Designing a Minibinder Against a PPOX Class F420-Dependent Oxidoreductase

The target is a PPOX class F420-dependent oxidoreductase from Actinomycetota.

Target sequence: MPTTPLPPEAQDMLRHANPAVMATLRPDGTPVSTATGYMWEGGRILISLDESRVRIKHLRRDPRVTLTVFDGDDWYTHLTLIGRVTEMYEDDGLRDIDRMALHITGSPYPDRVRLRISAWIEVERWHSWKVANDGPAFTEAPS

Starting binder sequence: EKTAQEIFLELLDAANEDHPDYDEVEELLERLVIAVPEKGGGSESPATIILKYLPFIEFDFDDD

A model of the two together, with the target as the first chain:
């Protein structure tokens, strides 16, 4: 499988639970963006959506996405990923959303009833500001 | 007194109603911001906590 050309510093930033915004396209080409949880795994981005979200239909029609990730402590430090959704499936047993919730919040996802759709994004291009020269802006503090 | 996970579940339930009461959603977010530091003993700002949980509150922007 092709690997992403992201430098190590950008990958380190993505491994932290940083805030992010994902943009997708409506059928008429209008961009829509919202805060989005993600995980960086195996050279790809994982996202999770409630099974009822209309955005799933948009992504099936036009898989193009961007994801902009900010350093949580320094908004000048950011990374933009340009790519496409290449895989979507029902999150059997809520395994993917549990991993994501644990990574982001420190606890599993509490809603055990609603179905989730997992989507994987393959990165085609990227742009960064202050990521490659400074490395990760923070490390997780001990608690 | 409710845990952060109990409040988070209530928040998800409130946000997924057909006609969410946004004052209720906001109140639950405020309670969650208080409960999370108590669980983790952290010094995270309210804004950082909101950014961790807000992405799980999903909106449909499309009415087609």
């Amino acid at each position: 499988m092709p690997t992403t050309p992201l430098p190590p510093e950008a990958q380190d930033m993505l491994r932290h639970a940083n805030p992010a915004v994902m943009a997708t396209l409506r059928p008429d080409g209008t961009p829509v963006s919202t805060a989005t949880g993600y995980m960086w795994e195996g050279g790809r981005i994982l996202i999770s959506l409630d099974e009822s979200r209309v955005r799933i239909k948009h992504l099936r029609r036009d898989p193009r996405v961007t994801l902009t990730v900010f350093d949580g402590d320094d908004w000048y430090t950011h990374l933009t990923l340009i790519g496409r959704v290449t895989e979507m499936y029902e999150d059997d047993g809520l395994r993917d959303i549990d991993r994501m919730a644990l990574h982001i919040t420190g606890s599993p996802y509490p809603d055990r009833v609603r179905l989730r759709i997992s989507a994987w994004i393959e990165v085609e291009r990227w742009h960064s500001w202050k990521v490659a020269n400074d490395g990760p802006a923070f490390t997780e503090a001990p608690s | 007194e409710k845990t952060a996970q109990e409040i988070f579940l209530e928040l998800l339930d409130a946000a997924n109603e057909d006609h969410p009461d946004y004052d209720e959603v906001e109140e639950l977010l405020e309670r969650l911001v208080i409960a999370v530091p108590e669980k983790g003993g952290g010094s995270e700002s309210p804004a950082t906590i909101i950014l961790k949980y807000l992405p799980f509150i999903e909106f449909d922007f499309d009415d087609d």

All structures and binding outcomes described here are predicted by computation, and none has been measured in a laboratory.

Trial 1 makes the mutations F8W and L51W in the starting binder, and predicted binding is improved. In the binder's first helix, Phe8 rests against target Pro110, whereas Trp8 also reaches target Thr105 and Tyr109. In the third helix, Leu51 meets target Pro19, and Trp51 extends that contact to Ala17 and Asn18. The broad indole rings probably cover surface that the smaller side chains leave exposed, although their contributions cannot be separated. A salt bridge between binder Asp62 and target Arg26 is lost. With both mutations, this design becomes the running best.

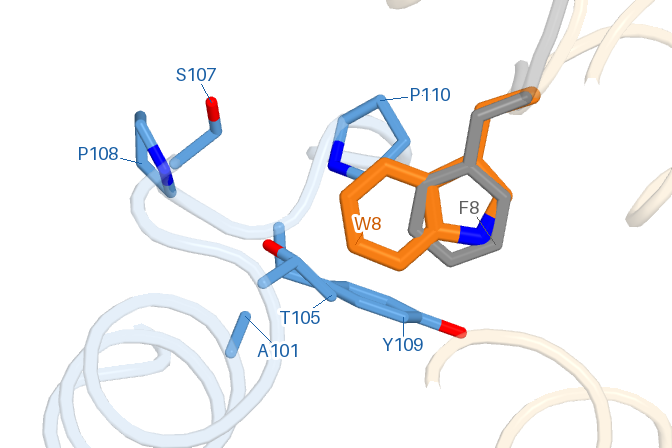
The F8W site, with the old side chain in gray, the new one in orange and target residues, including Thr105, Tyr109 and Pro110, in blue. Only one of the repeated predictions is pictured each time, with dashes for its possible hydrogen bonds; the discussion ignores those that don't recur across predictions.

Trial 2 combines Q5T, E58K and F61Y, and computed binding goes down. Glu58, in the binder's C-terminal loop, forms salt bridges with target Arg53 and Arg116 and a hydrogen bond to the backbone of target Asp50. Lys58 merely lies against Arg53, and a positive charge probably suits this arginine-lined site poorly. Binder Thr5 also loses the hydrogen bond from Gln5 to the backbone of target Pro108, while Tyr61 gives up the contact of Phe61 with target Thr34. The mutations are discarded.

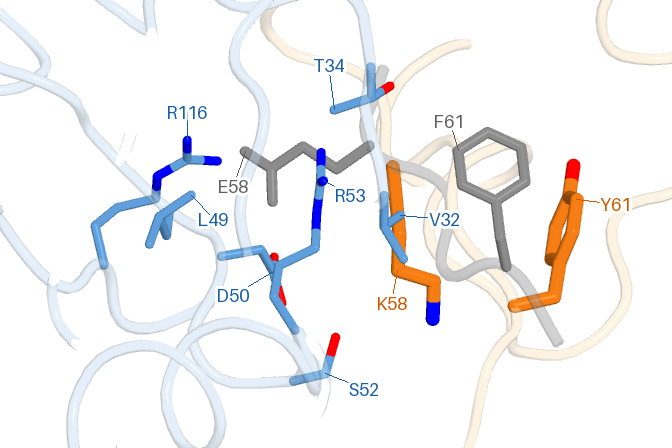
E58K and F61Y, shown with target Thr34, Asp50, Arg53 and Arg116.

With N16A and E27R in trial 3, predicted affinity increases. Binder Asn16, in the first helix, hydrogen bonds to target Arg53 and leans on target Arg114, which Ala16 only grazes. A salt bridge appears between binder Asp13 and Arg114, while the one between binder Glu58 and Arg53 disappears. The smaller alanine may leave Arg114 room to pair with the aspartate. Position 27, in the binder's second helix, has no lasting target contact in either form, but an indirect effect remains possible. Both mutations join the running best.

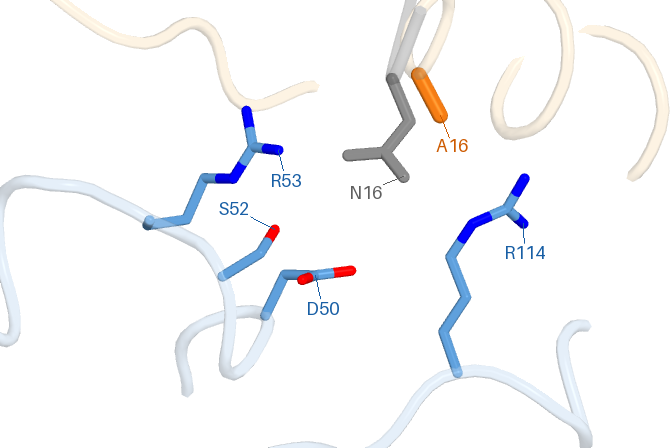
N16A, shown with target Arg53 and Arg114.

Trial 4 introduces F56G and E58D, and predicted binding is greatly reduced. The variant cannot be placed reliably on the target, so only the old contacts offer an explanation. Phe56, in the binder's third helix, occupies a hydrophobic patch formed by target Ile97, Ala101, Ile104 and Tyr109. Glycine removes that ring and tends to loosen a helix. Binder Asp58 keeps its charge but is one methylene shorter, and may fall short of the glutamate's partners. Neither mutation is kept.

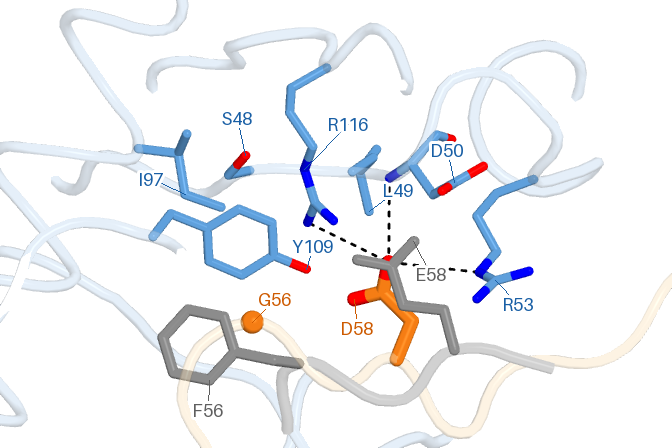
F56G and E58D, shown with target Asp50, Arg53, Ile97, Tyr109 and Arg116.

Trial 5, carrying W51Y, E58P and F61K, underperforms the running best in silico. Binder Tyr51 no longer holds the target stretch from Ala17 to Pro19. Pro58 has neither a carboxylate nor a backbone NH, and the hydrogen bonds and salt bridge of binder Glu58 vanish. Nearby, binder Asp60 loses its hydrogen bond to the backbone of target Val54, suggesting a disturbance that spreads along the loop. Binder position 61 has no stable target contact before or after. The running best stands.

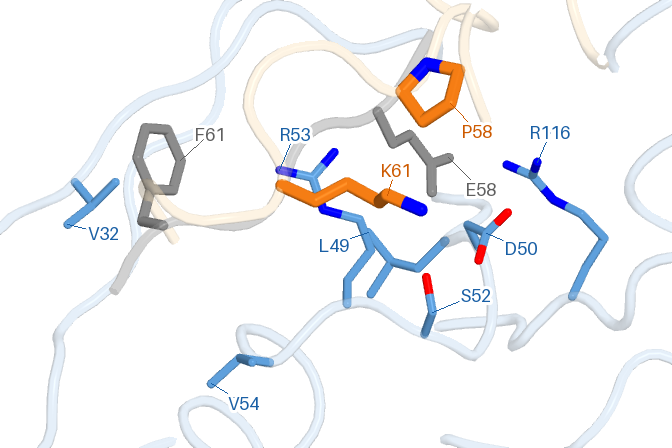
E58P and F61K, shown with target Asp50, Arg53, Val54 and Arg116.

In trial 6, the mutations are W8H and W51R, and computed binding goes down sharply. Binder His8 retains target Tyr109 and Pro110 but does not reach Thr105. Binder Arg51 keeps target Pro19, loses Ala17 and Asn18, and gains a salt bridge to target Asp73. The hydrogen bond from binder Lys39 to target Ser107 also breaks. The smaller, more polar histidine may cover its patch less well than tryptophan, although the trial does not isolate it. Both mutations are dropped.

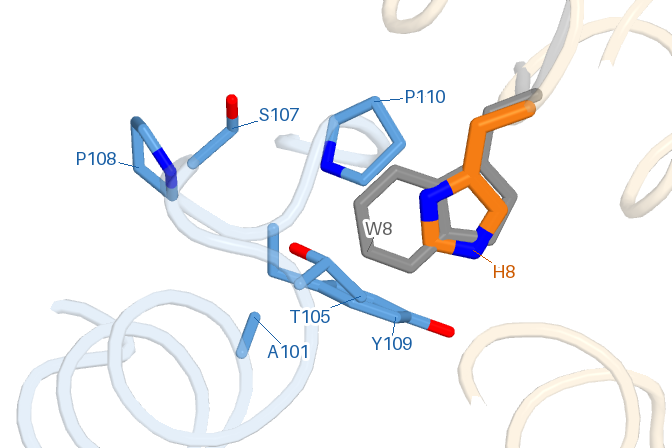
W8H, shown with target Thr105, Tyr109 and Pro110.

Trial 7 tests W8V, D60E and D63F, and predicted affinity decreases steeply. No dependable bound arrangement emerges. Valine is probably too small to span the surface under binder Trp8. Binder Asp60 forms a salt bridge with target Arg53 and a hydrogen bond to the backbone of target Val54, a geometry that a longer glutamate might upset. Binder Asp63 only brushes target Arg26 and Val54, so it has less to lose. The variant is set aside.

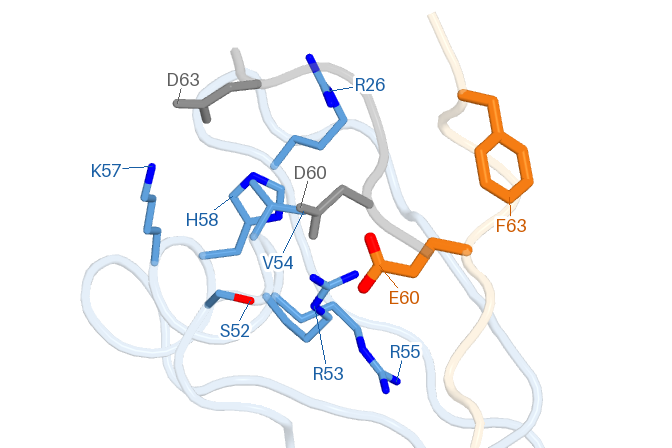
D60E and D63F, with the variant laid onto the earlier design's pose near target Arg26, Arg53 and Val54.

Trial 8 pairs W8Y with D62Y, and predicted binding is reduced. Binder Tyr8 keeps target Pro110 but loses Thr105 and Tyr109, which suggests that an aromatic ring alone cannot stand in for the indole. In the binder's loop, Tyr62 finds target Val32 in place of a faint contact with Arg26, while binder Asp60 stops nestling against target Arg53. Either mutation could contribute to the decline, and neither is retained.

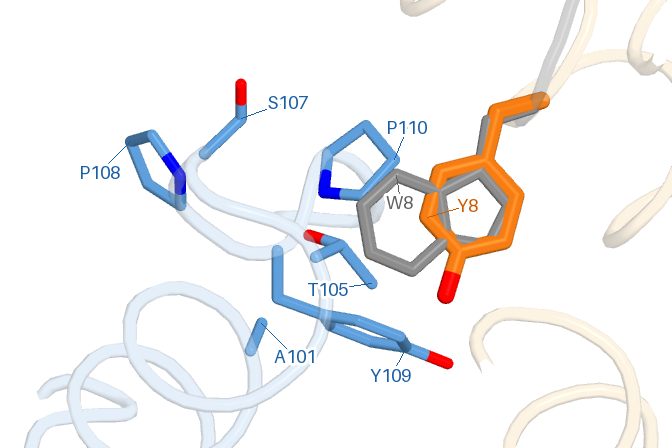
W8Y, shown with target Thr105, Tyr109 and Pro110.

For D13N and D63K in trial 9, predicted binding is essentially unchanged. Binder Asp13 has mixed surroundings, pairing with target Arg114 but lying near the negative charge of target Asp111. Neutral Asn13 removes that repulsion and replaces the salt bridge with a hydrogen bond, so gain and loss may cancel. Binder Lys63 gives up only marginal contacts. The running best stays as it is.

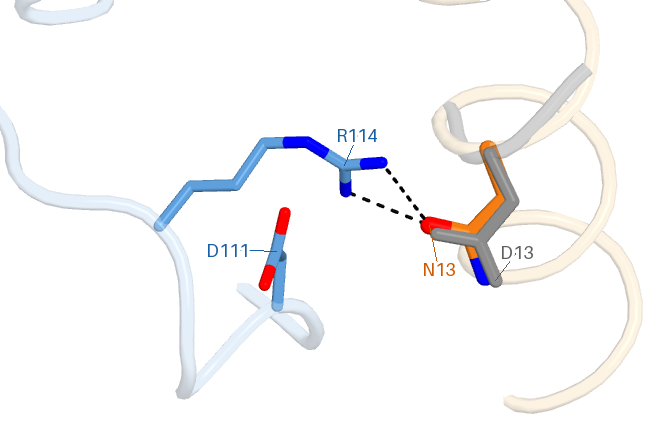
D13N, shown with target Asp111 and Arg114.

Trial 10 brings together A16L, E58A and F59G, and the variant underperforms by a wide margin in silico. Its position on the target is uncertain. Alanine cannot reproduce the side-chain bonds from binder Glu58 to target Asp50 and Arg116. Binder Phe59 only skims target Arg53, but glycine there could make the loop more flexible, and binder Leu16 adds bulk beside target Arg114. These possible costs cannot be told apart, and all three mutations are discarded.

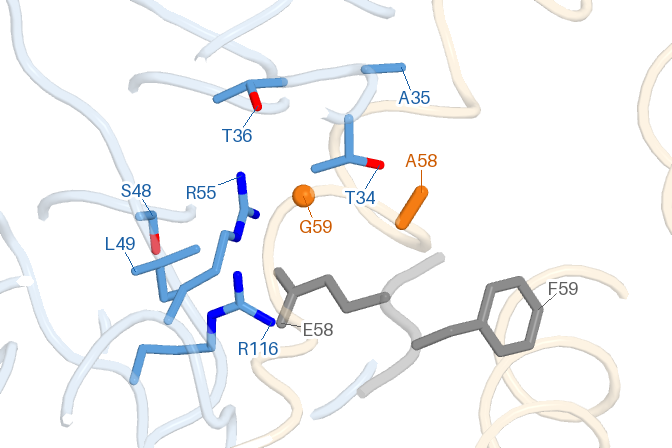
E58A and F59G, with the variant laid onto the earlier design's pose near target Ser48, Leu49, Arg55 and Arg116.

Trial 11 makes Q5V, W51I and F56W, and computed binding goes far down. Binder Trp56 keeps the partners of Phe56 and adds target Met100, but a larger ring can touch more residues without fitting better. Meanwhile, binder Val5 cannot make the glutamine's hydrogen bond to target Pro108, binder Ile51 holds only target Pro19, and binder Lys39 parts from target Ser107. Those losses, crowding around the new ring, or both may be responsible. Nothing is carried forward.

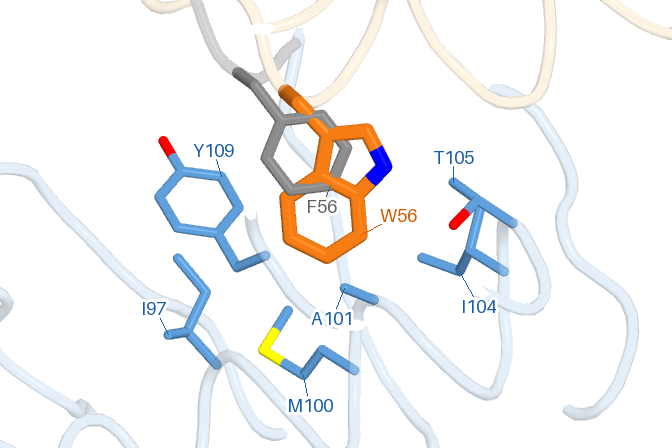
F56W, shown with target Ile97, Met100, Ala101, Ile104 and Tyr109.

With W8F, I34V and W51F in trial 12, predicted affinity decreases. Binder Phe8 touches only target Pro110 and binder Phe51 only target Pro19, the same narrow contacts these positions have in the starting design. Position 34, in the binder's second helix, makes no persistent target contact with either side chain. Reduced coverage by the two rings is the likeliest explanation, and the running best is retained.

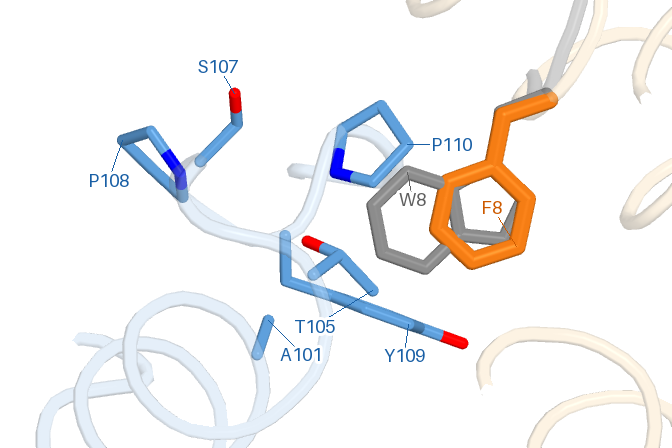
W8F, shown with target Thr105, Tyr109 and Pro110.

Trial 13 introduces L9I, W51Y and E58Q, and predicted binding is strongly reduced. Binder Ile9 preserves the leucine's contacts with target Pro110 and Asp111, but binder Tyr51 again fails to engage. Binder Gln58 hydrogen bonds to the target backbone at Ser48 and Asp50, yet lacks the charge for a salt bridge with target Arg116. This suggests that hydrogen bonding alone does not replace the glutamate, though the accompanying mutations prevent a firm conclusion. None is kept.

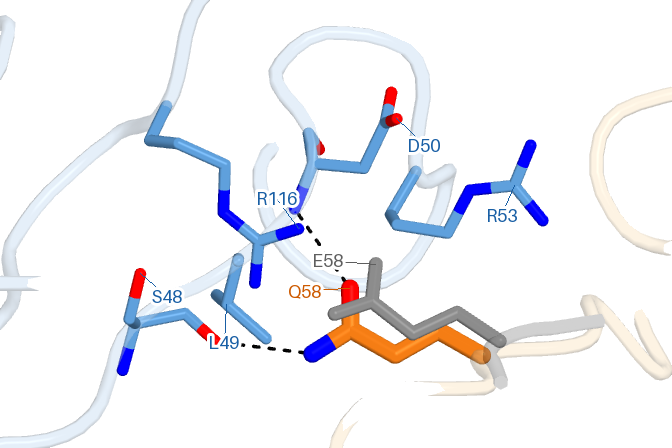
E58Q, shown with target Ser48, Asp50, Arg53 and Arg116.

Trial 14 combines K39L and F56I, and computed binding drops a long way. The prediction settles on no trustworthy placement. In the binder's second helix, Leu39 cannot supply the lysine's hydrogen bond to target Ser107. Binder Ile56 remains hydrophobic, but its shorter, branched side chain may fill the patch around target Ile97 and Tyr109 less well than a flat phenyl ring. The running best is unaltered.

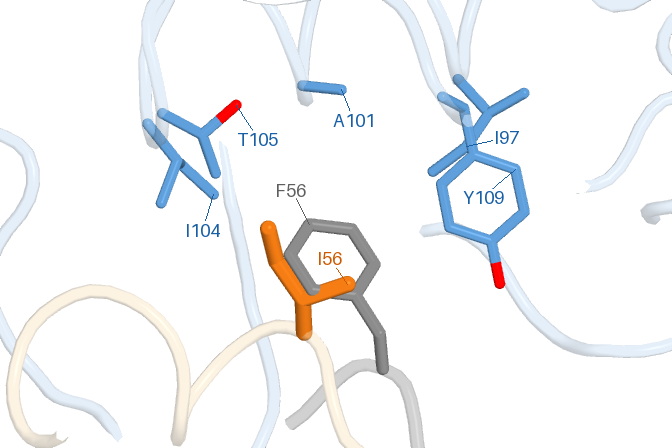
F56I, shown with target Ile97, Ala101, Ile104 and Tyr109.

Trial 15, carrying L12V, P55V and D64N, outperforms the running best in silico. In the binder's third helix, Pro55 sits against target Ala35 and Thr36. Val55 instead meets Thr36 and Gly37 and forms a backbone-to-backbone hydrogen bond with the glycine, plausibly because replacing proline frees an amide NH. Binder Val12 keeps target Tyr109 and exchanges Pro110 for Asp111, while binder Trp8 gains target Ala101. At the binder's tip, Asn64 loses a backbone hydrogen bond to target Arg26. The gain belongs to the combination, and all three mutations are adopted.

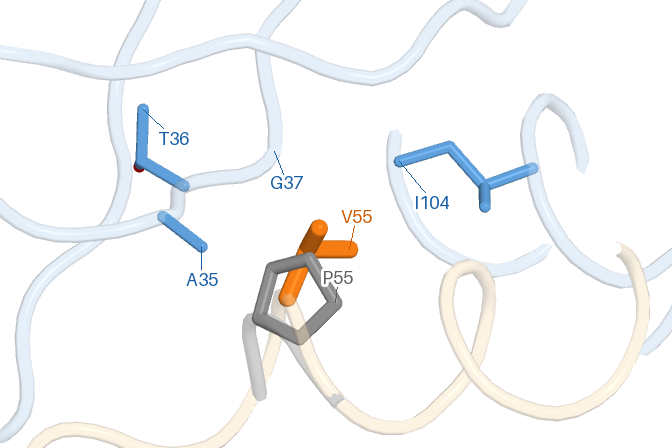
P55V, shown with target Ala35, Thr36 and Gly37.

In trial 16, the mutations are E1G, P37M and K39E, and computed binding goes up. None of these binder positions contacts the target consistently before or after, since Lys39 no longer holds target Ser107 in the running best. Elsewhere, binder Val55 gains target Ala35 and binder Trp8 loses target Ala101. These small shifts do not explain the result. The three mutations enter the running best.

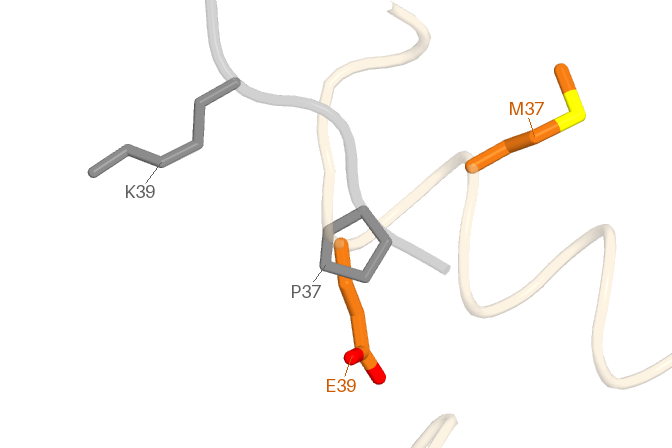
P37M and K39E, with the old binder laid onto the new pose and no target residue close enough to be drawn.

Trial 17 tests W51R, F59I and D63K, and predicted affinity stays about the same. Binder Arg51 again trades target Ala17 and Asn18 for a salt bridge with Asp73 while keeping Pro19. Binder Ile59, like the phenylalanine, only grazes target Arg53. Binder Lys63 loses the salt bridge that Asp63 now makes with target Arg26, while the backbone of binder Asn64 gains a hydrogen bond to target His58. The exchanges appear to balance, which hints that W8H is the costlier mutation in trial 6. The variant is not adopted.

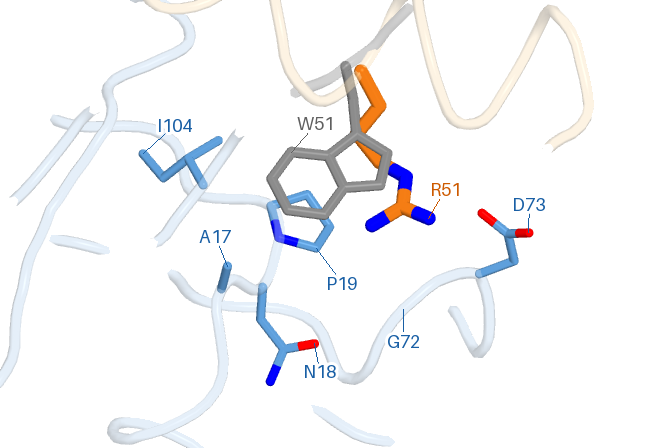
W51R, shown with target Ala17, Asn18, Pro19 and Asp73.

The best design overall is the one from trial 16, with predicted binding far better than that of the start. It carries E1G, F8W, L12V, N16A, E27R, P37M, K39E, L51W, P55V and D64N.

Final binder sequence: GKTAQEIWLELVDAAAEDHPDYDEVERLLERLVIAVMEEGGGSESPATIIWKYLVFIEFDFDDN

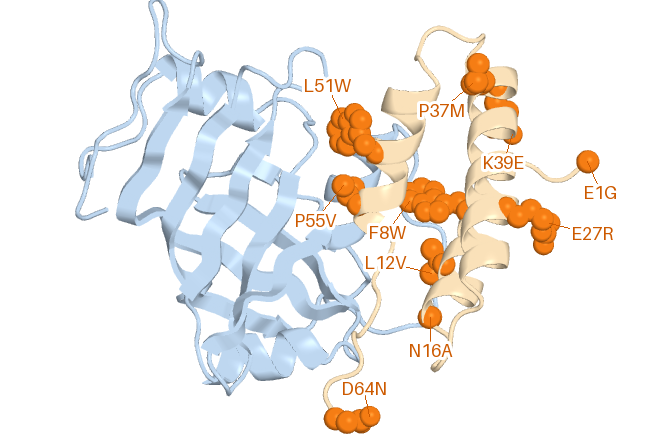
The whole final complex, with the target in pale blue, the binder in pale orange and the side chains that differ from the start as orange spheres.

The predictions favor a binder that combines broad nonpolar contacts from its helices with an acidic loop. In the first helix, they favor tryptophan at position 8, spanning target Thr105, Tyr109 and Pro110, supported by aliphatic residues at 9 and 12 and a glutamine at 5 that reaches the target backbone. In the third helix, they favor phenylalanine at 56 for the hydrophobic patch around target Ile97, Ala101 and Ile104, and valine at 55 against target Ala35 to Gly37. Binder position 51 suits tryptophan over target Ala17 to Pro19, although an arginine that reaches target Asp73 appears tolerable. In the loop, the preference is for glutamate at 58, linking target Arg116 with the backbone of Asp50, and aspartate at 60 beside target Arg53 and Val54.

The changes to avoid are smaller side chains at binder position 8 and the replacement of Phe56 or Glu58, even by close chemical relatives. Every variant with such a change has reduced predicted binding, as do those with tyrosine, phenylalanine or isoleucine at 51. Because each of these mutations comes in combination with others, the recurring patterns are a firmer guide than any single substitution.